# Antibody substitutions against the phosphocarrier protein NPr

Target, bacterial phosphocarrier protein NPr: MSESVTRHFEIVNEKGLHARASAKFVEVVEAFDASAEVSRDGMSTGGDSIMGLLMLAAGKGSSIEVETSGPDAVALADALEKLVADRFGEDM

Starting antibody Fv, numbered sequentially along each chain: VH: DVQLQESGPSLVKPSQTLSLTCSVTGDSITGSRSSWIRKFPGNRLEYMGYVRDEGRIYYNPSLKSRISITRDTSKNQYYLDLNSVTTEDTATYYCANGVSYYWGQGTLVTVSA VL: DIVLTQSPATLSVTPGNSVSLSCRASQSVFIILHWYQQKSHESPRLLIKYVSTLASGIPSRFRGRGRGTRFRLSINSVETEDFGMYFCQQLLKPPYTFGGGTKLEIK

The predicted pose of the binder on its target:
């Protein structure tokens, strides 16, 4: 119930964690019975905040730290890893 | 073991409000989604909506302002109110918890004059 | 609305054989797709969450795969308790929707 998982994801899409990518990230987070906290360079935000994710300014090649928690924490972490690796569904 | 049990009337007249209760045992409803799903004759399932922590709610747009889902965490119960029912609301109603890990046994509600 | 189309509508199989059930989405649902089983006179139960993760207590003969718009549920060596209805559900984009179901029945 109180499971927590921490992972690091490298941003690989050309535009990085921009508005559309951040919206997709939030959409995925909200599909799970879990929550996410996302951090970069000492700044952190909820994975349910598009504005918070944008403020991280995570460009291609940068790394974000994602901590998931809740009943589906592991499943959410796996899904977010796939989403980031798949360039948020972008061609580049 | 988490168990969910629906309760309420099995017959409701058109234009009335359908009110159902989901009683949950074996775990707290806090920290999860408290959902209602219905199955029409002919095996069509419809996700009606949920309530979750901090008052966060989702309602299926097809039900518009007719639906209300609320909960009472002190009783570990949550509720469905569906206003202005018609015969098209005849269905088996299920409550479900989380990413639908657990479903109640379902209760058939018939809307008939 | 995202329409989930399940095929075939009915699948007849002799116990011991393997089967595969299809669910196709009208738009991408990424991996946010779940499979449920409903036997006669029972409630639905979750079989597989998020395409491929078995729910607790579900035997390993059940397997899910797919991404985006095309998903499959496989049952390796069907057992008599497996007969019933199977539904897919997407929970990514409101309104959340279910497929029309596949009935698995004894041949």
């Amino acid at each position: 119930m109180s499971e927590s998982v921490t992972r690091h994801f490298e941003i690989v899409n050309e535009k990085g964690l921009h508005a559309r990518a951040s919206a997709k990230f939030v959409e995925v987070v909200e599909a799970f019975d879990a929550s996410a906290e996302v951090s970069r360079d000492g700044m952190s935000t909820g994975g349910d905040s598009i504005m918070g994710l944008l403020m991280l300014a995570a460009g291609k090649g940068s790394s974000i730290e994602v901590e998931t928690s809740g009943p589906d924490a592991v499943a959410l972490a796996d899904a977010l890893e796939k989403l980031v690796a798949d360039r948020f569904g972008e061609d580049m | 073991d988490v168990q969910l049990q629906e309760s309420g009337p099995s017959l409701v007249k058109p234009s009335q409000t359908l009110s159902l209760t989901c009683s949950v045992t074996g775990d707290s409803i806090t920290g999860s989604r408290s959902s209602w799903i219905r199955k029409f004759p002919g095996n069509r399932l419809e996700y009606m909506g949920y309530v979750r922590d901090e008052g966060r709610i989702y309602y299926n747009p097809s039900l518009k302002s007719r639906i209300s889902i609320t909960r009472d965490t002190s009783k570990n119960q949550y509720y469905l109110d569906l206003n202005s029912v018609t015969t098209e609301d005849t269905a088996t109603y299920y409550c479900a918890n989380g990413v639908s890990y657990y479903w109640g046994q379902g209760t058939l509600v018939t809307v008939s004059a | 609305d995202i329409v989930l189309t399940q095929s075939p509508a009915t699948l007849s199989v002799t116990p011991g054989n393997s089967v595969s059930l299809s669910c196709r989405a009208s738009q991408s649902v990424f991996i946010i797709l779940h499979w449920y089983q409903q036997k006669s006179h029972e409630s639905p139960r979750l079989l597989i969450k998020y395409v491929s993760t078995l729910a607790s207590g579900i035997p390993s003969r059940f397997r899910g795969r797919g991404r985006g718009t095309r998903f499959r549920l496989s049952i390796n060596s069907v057992e008599t308790e497996d007969f019933g209805m199977y539904f897919c559900q997407q929970l990514l984009k409101p309104p959340y929707t279910f497929g029309g179901g596949t009935k698995l029945e004894i041949k």

All structures and binding outcomes here are computational predictions, and none has been measured.

## Variant 1

What happens when light-chain F30I (CDR-L1), K49R (framework) and L91V (CDR-L3) are combined?

Result: The variant is a far poorer predicted binder than the starting design, which remains the current lead. Originally, F30 rests against target V28, A79, K82 and L83, K49 forms a salt bridge with target D72, and L91 grazes target A31. The variant has no reliable pose, and no single substitution can be blamed.

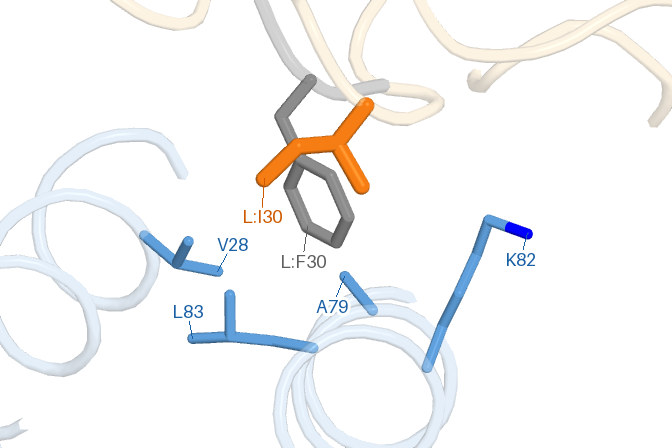
Light-chain F30I with target V28, A79, K82 and L83, showing the old side chain in gray, the new in orange and target residues in blue. Here and below, any dashes link polar atoms that lie close in one sampled model; the discussion ignores those that don't recur across predictions.

## Variant 2

How does light-chain F30L fare alone?

Result: It is a much poorer predicted binder. No dependable pose emerges. Leucine is still hydrophobic, so the helical patch around target V28 and L83 probably needs phenylalanine's broad, flat ring.

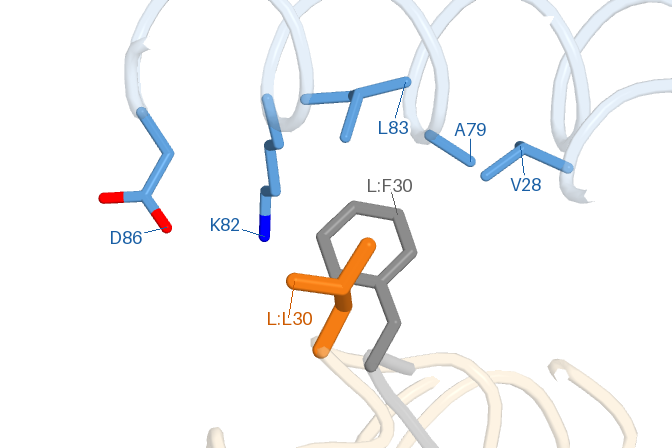
Light-chain F30L with target V28, A79, K82, L83 and D86.

## Variant 3

What does heavy-chain R33F do in CDR-H1?

Result: It makes a far poorer predicted binder. Arginine hydrogen-bonds to the backbone of target E30, which phenylalanine's ring cannot do. The pose shifts: F33 lies against target K82, light-chain F30 leaves target K82 and L83, and light-chain I31 leaves target A79. The arginine may help set the antibody's orientation.

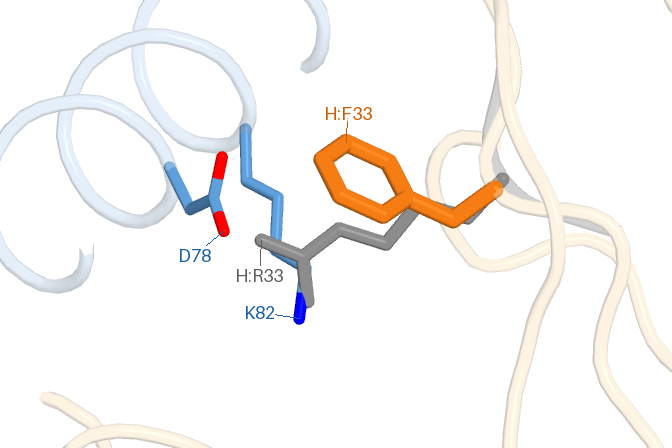
Heavy-chain R33F with target D78 and K82, the old binder overlaid on the new pose.

## Variant 4

What follows from light-chain I31D in CDR-L1?

Result: A much poorer predicted binder follows. Isoleucine packs against target A79, whereas the aspartate variant cannot be placed with confidence. A charge probably suits this small nonpolar contact badly.

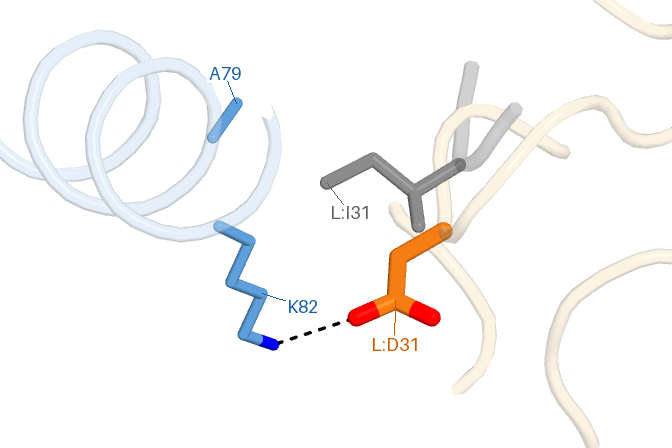
Light-chain I31D with target A79 and K82.

## Variant 5

How does light-chain L92I, in CDR-L3, compare?

Result: Predicted binding is about the same, and the current lead stays. Both isomers pack against target E27 and V28, suggesting that different branching is tolerated. Neighboring light-chain K93 stops packing against E27, at little apparent cost.

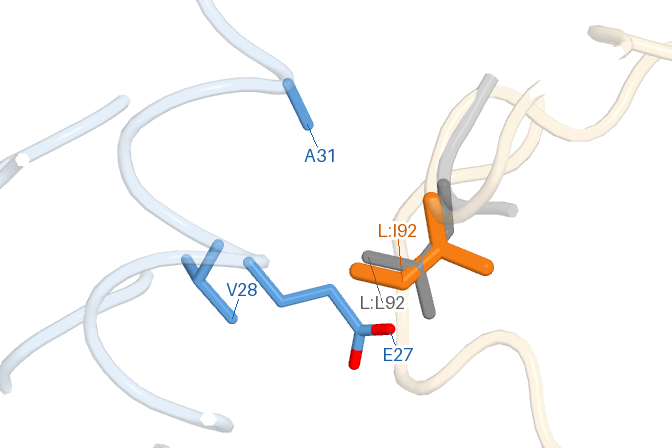
Light-chain L92I with target E27, V28 and A31.

## Variant 6

What is the effect of light-chain I31W?

Result: This variant is a far poorer predicted binder. Isoleucine's contact with target A79 gives way to an uncertain pose. Tryptophan may be too bulky; together with I31D, this suggests a need for a modestly sized nonpolar side chain.

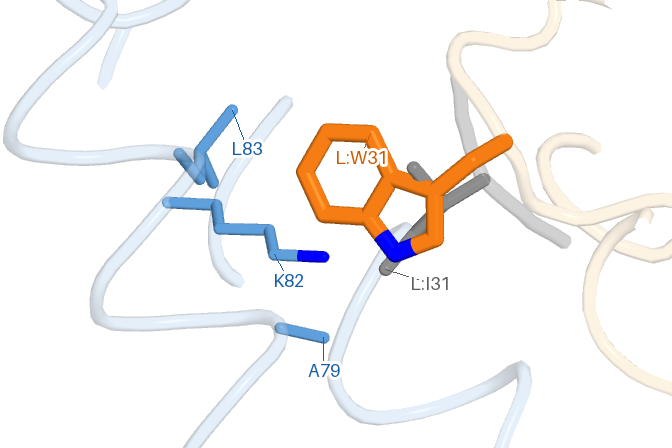
Light-chain I31W with target A79, K82 and L83.

## Variant 7

What does heavy-chain R52K change in CDR-H2?

Result: Predicted binding is essentially unchanged, so the substitution is not kept. Arginine only brushes target E30 and F32, and lysine makes no lasting contact, so little seems to be at stake. Light-chain Y50 gains a hydrogen bond to the backbone of target A31, without evident benefit.

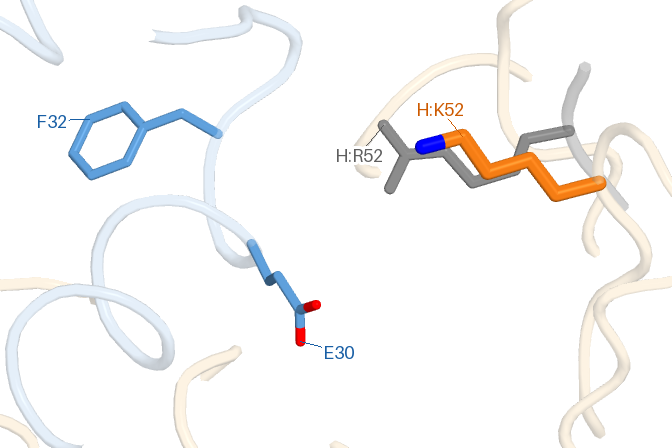
Heavy-chain R52K with target E30 and F32.

## Variant 8

How does heavy-chain S32K, in CDR-H1, fare?

Result: It is a better predicted binder and becomes the current lead. Serine scarcely reaches target D33, while the longer lysine packs against D33 and P71. Its positive charge may also suit these acidic loops. Light-chain Y50 again bonds to the backbone of target A31.

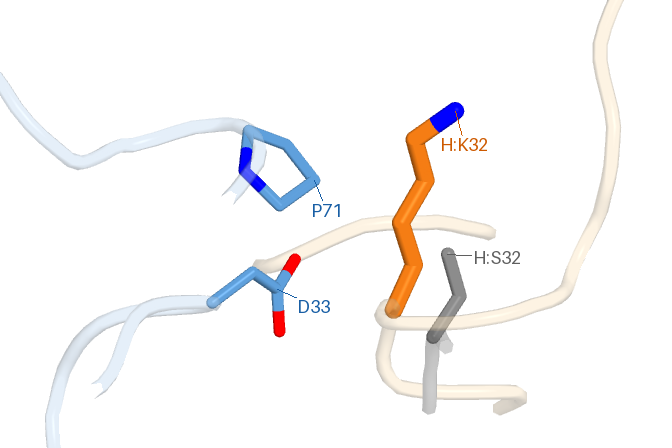
Heavy-chain S32K with target D33 and P71.

## Variant 9

What happens with heavy-chain V99D in CDR-H3?

Result: The variant is a far poorer predicted binder than the current lead. Valine packs against target F32 and D33, and its backbone hydrogen-bonds to D33. Aspartate keeps only the D33 packing and sits near target D72, where like charges probably repel. Heavy-chain Y101 stops packing against D72 and light-chain Y50 loses its bond to target A31. A new salt bridge from heavy-chain R52 to D33 does not compensate.

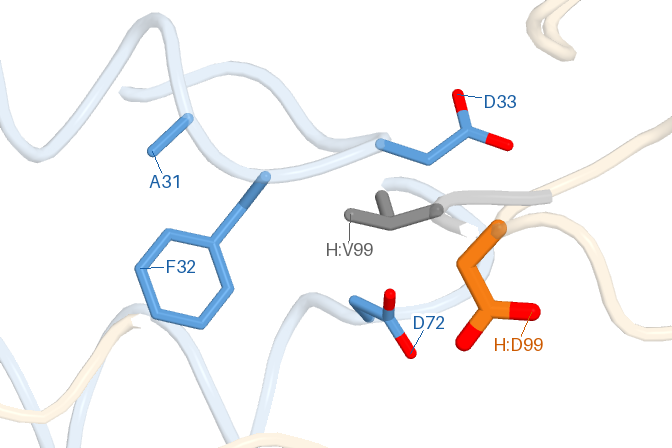
Heavy-chain V99D with target A31, F32, D33 and D72.

## Variant 10

How do heavy-chain Y101W (CDR-H3), light-chain Y50R (CDR-L2) and light-chain L92P fare together?

Result: They yield a much poorer predicted binder. Y101 hydrogen-bonds to and packs against target D72, but tryptophan only skims it. R50 keeps tyrosine's packing on target F32 without its bond to target A31, and P92 loosens the contact with target E27. Heavy-chain R33 gains contacts, while light-chain I31 trades target A79 for K82. Any of the substitutions could be responsible.

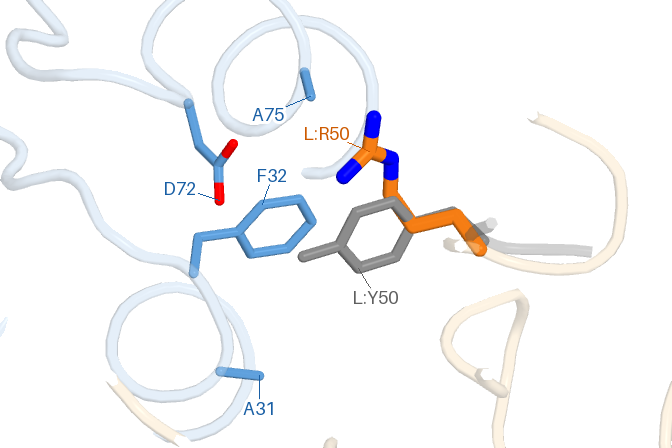
Light-chain Y50R with target A31, F32, D72 and A75.

## Variant 11

What comes of combining heavy-chain G55E and R56K (CDR-H2) with heavy-chain V99N?

Result: The combination is a better predicted binder, and all three substitutions enter the current lead. Position 55 makes no stable target contact either way, and K56 gives up arginine's salt bridge with target D48. N99 replaces valine's contacts with hydrogen bonds to target D72 and the backbone of target A31. Unlike aspartate, asparagine is neutral and can donate such bonds. Heavy-chain R33 gains a salt bridge with target D33, while light-chain I32 and Y50 lose contact with A31. N99 plausibly helps, but its effect is not isolated.

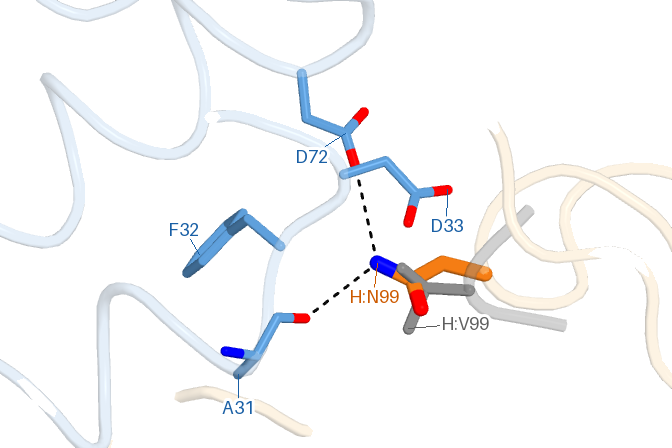
Heavy-chain V99N with target A31, F32, D33 and D72.

## Variant 12

What do heavy-chain R52S, light-chain Y50M and light-chain K93V do together?

Result: They make a far poorer predicted binder. S52 loses arginine's salt bridge with target D33, heavy-chain R33 loses its own, and V93 loses lysine's bridge with target E27. M50 keeps tyrosine's packing on target F32 and A75 and adds A79. Lost charge pairing is a likely cause, though the substitutions cannot be separated.

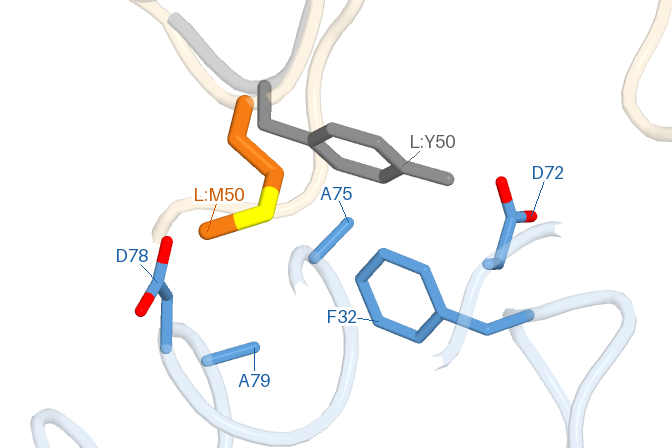
Light-chain Y50M with target F32, D72, A75, D78 and A79.

## Variant 13

How does light-chain S52K, in CDR-L2, compare?

Result: It is a poorer predicted binder. Serine lightly touches target K82, and lysine finds no steady partner. Repulsion between the lysines is possible, but the contacts do not explain the decline.

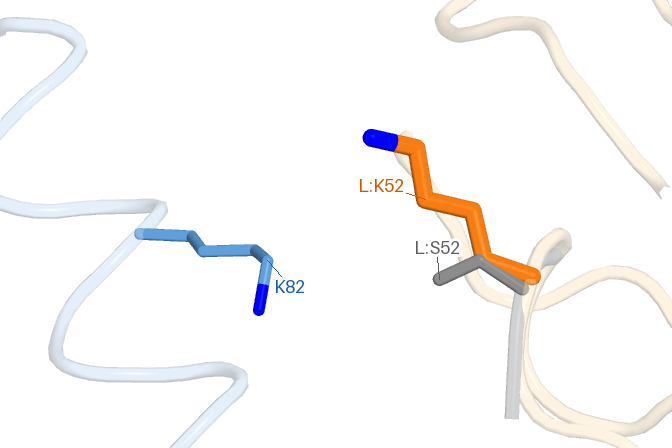
Light-chain S52K with target K82.

## Variant 14

What is the effect of light-chain Y96R in CDR-L3?

Result: A better predicted binder emerges and becomes the current lead. Tyrosine has no consistent target contact, whereas arginine hydrogen-bonds to the backbone of target A31. Carbonyls at a helix end often lack partners, which may explain the gain. Heavy-chain R33 adds a bond to the backbone of target F32, while heavy-chain R52 releases target D33.

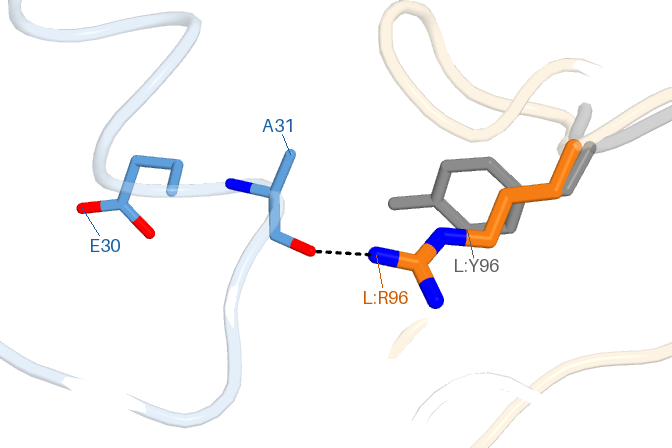
Light-chain Y96R with target E30 and A31.

## Variant 15

What happens with light-chain L92F?

Result: This is a much poorer predicted binder than the current lead. Leucine packs against target E27 and V28, but phenylalanine retains only E27, even as light-chain Y50 gains a hydrogen bond to target D72. Since isoleucine is tolerated, the ring probably fits this site badly.

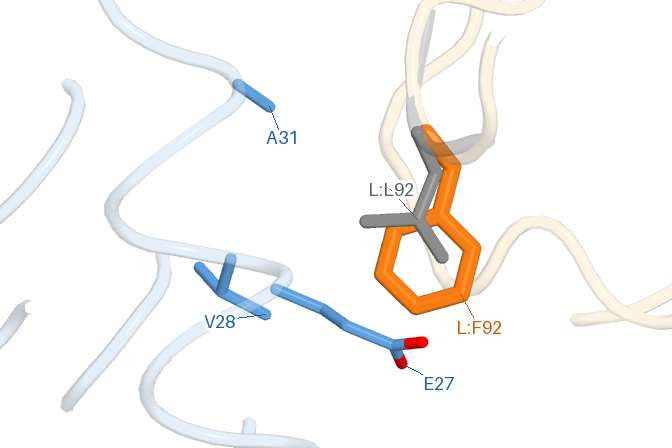
Light-chain L92F with target E27, V28 and A31.

## The best design and what NPr wants

Variant 14 is the best overall and a far better predicted binder than the start, with a confidently modelled interface. It carries heavy-chain S32K, G55E, R56K and V99N, plus light-chain Y96R.

Final sequence: VH: DVQLQESGPSLVKPSQTLSLTCSVTGDSITGKRSSWIRKFPGNRLEYMGYVRDEEKIYYNPSLKSRISITRDTSKNQYYLDLNSVTTEDTATYYCANGNSYYWGQGTLVTVSA VL: DIVLTQSPATLSVTPGNSVSLSCRASQSVFIILHWYQQKSHESPRLLIKYVSTLASGIPSRFRGRGRGTRFRLSINSVETEDFGMYFCQQLLKPPRTFGGGTKLEIK

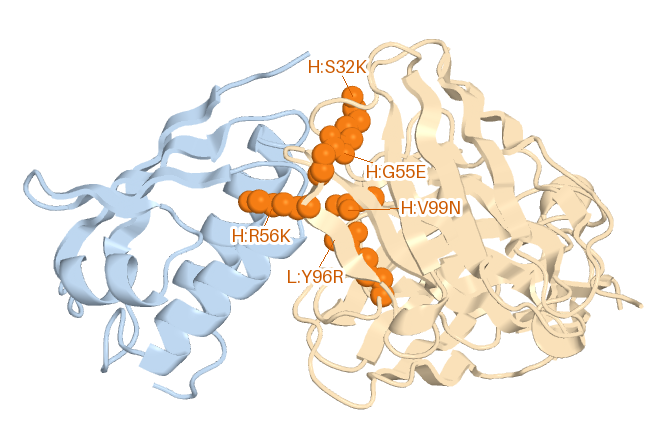
The final complex, with the target in pale blue, the binder in pale orange and side chains that differ from the start as orange spheres.

On the target's helical face, the predictions favor closely fitted nonpolar light-chain residues: phenylalanine at 30 against target V28, K82 and L83, isoleucine at 31 against target A79, and leucine or isoleucine at 92 against target E27 and V28. Light-chain I32 and Y50 cover target F32.

Around the target's E30–D33 stretch and nearby P71 and D72, they favor positive charges and hydrogen-bond donors: heavy-chain K32, R33, N99 and Y101, and light-chain R96. Light-chain K93 and R67 pair with target E27 and D86. Support for N99, Y101, Y50 and K93 comes from contacts and combined substitutions, while I32 and R67 are never varied.

The predictions disfavor an acid at heavy-chain 99 and phenylalanine at heavy-chain 33. In the light chain, they disfavor leucine at 30, aspartate or tryptophan at 31, lysine at 52 and phenylalanine at 92.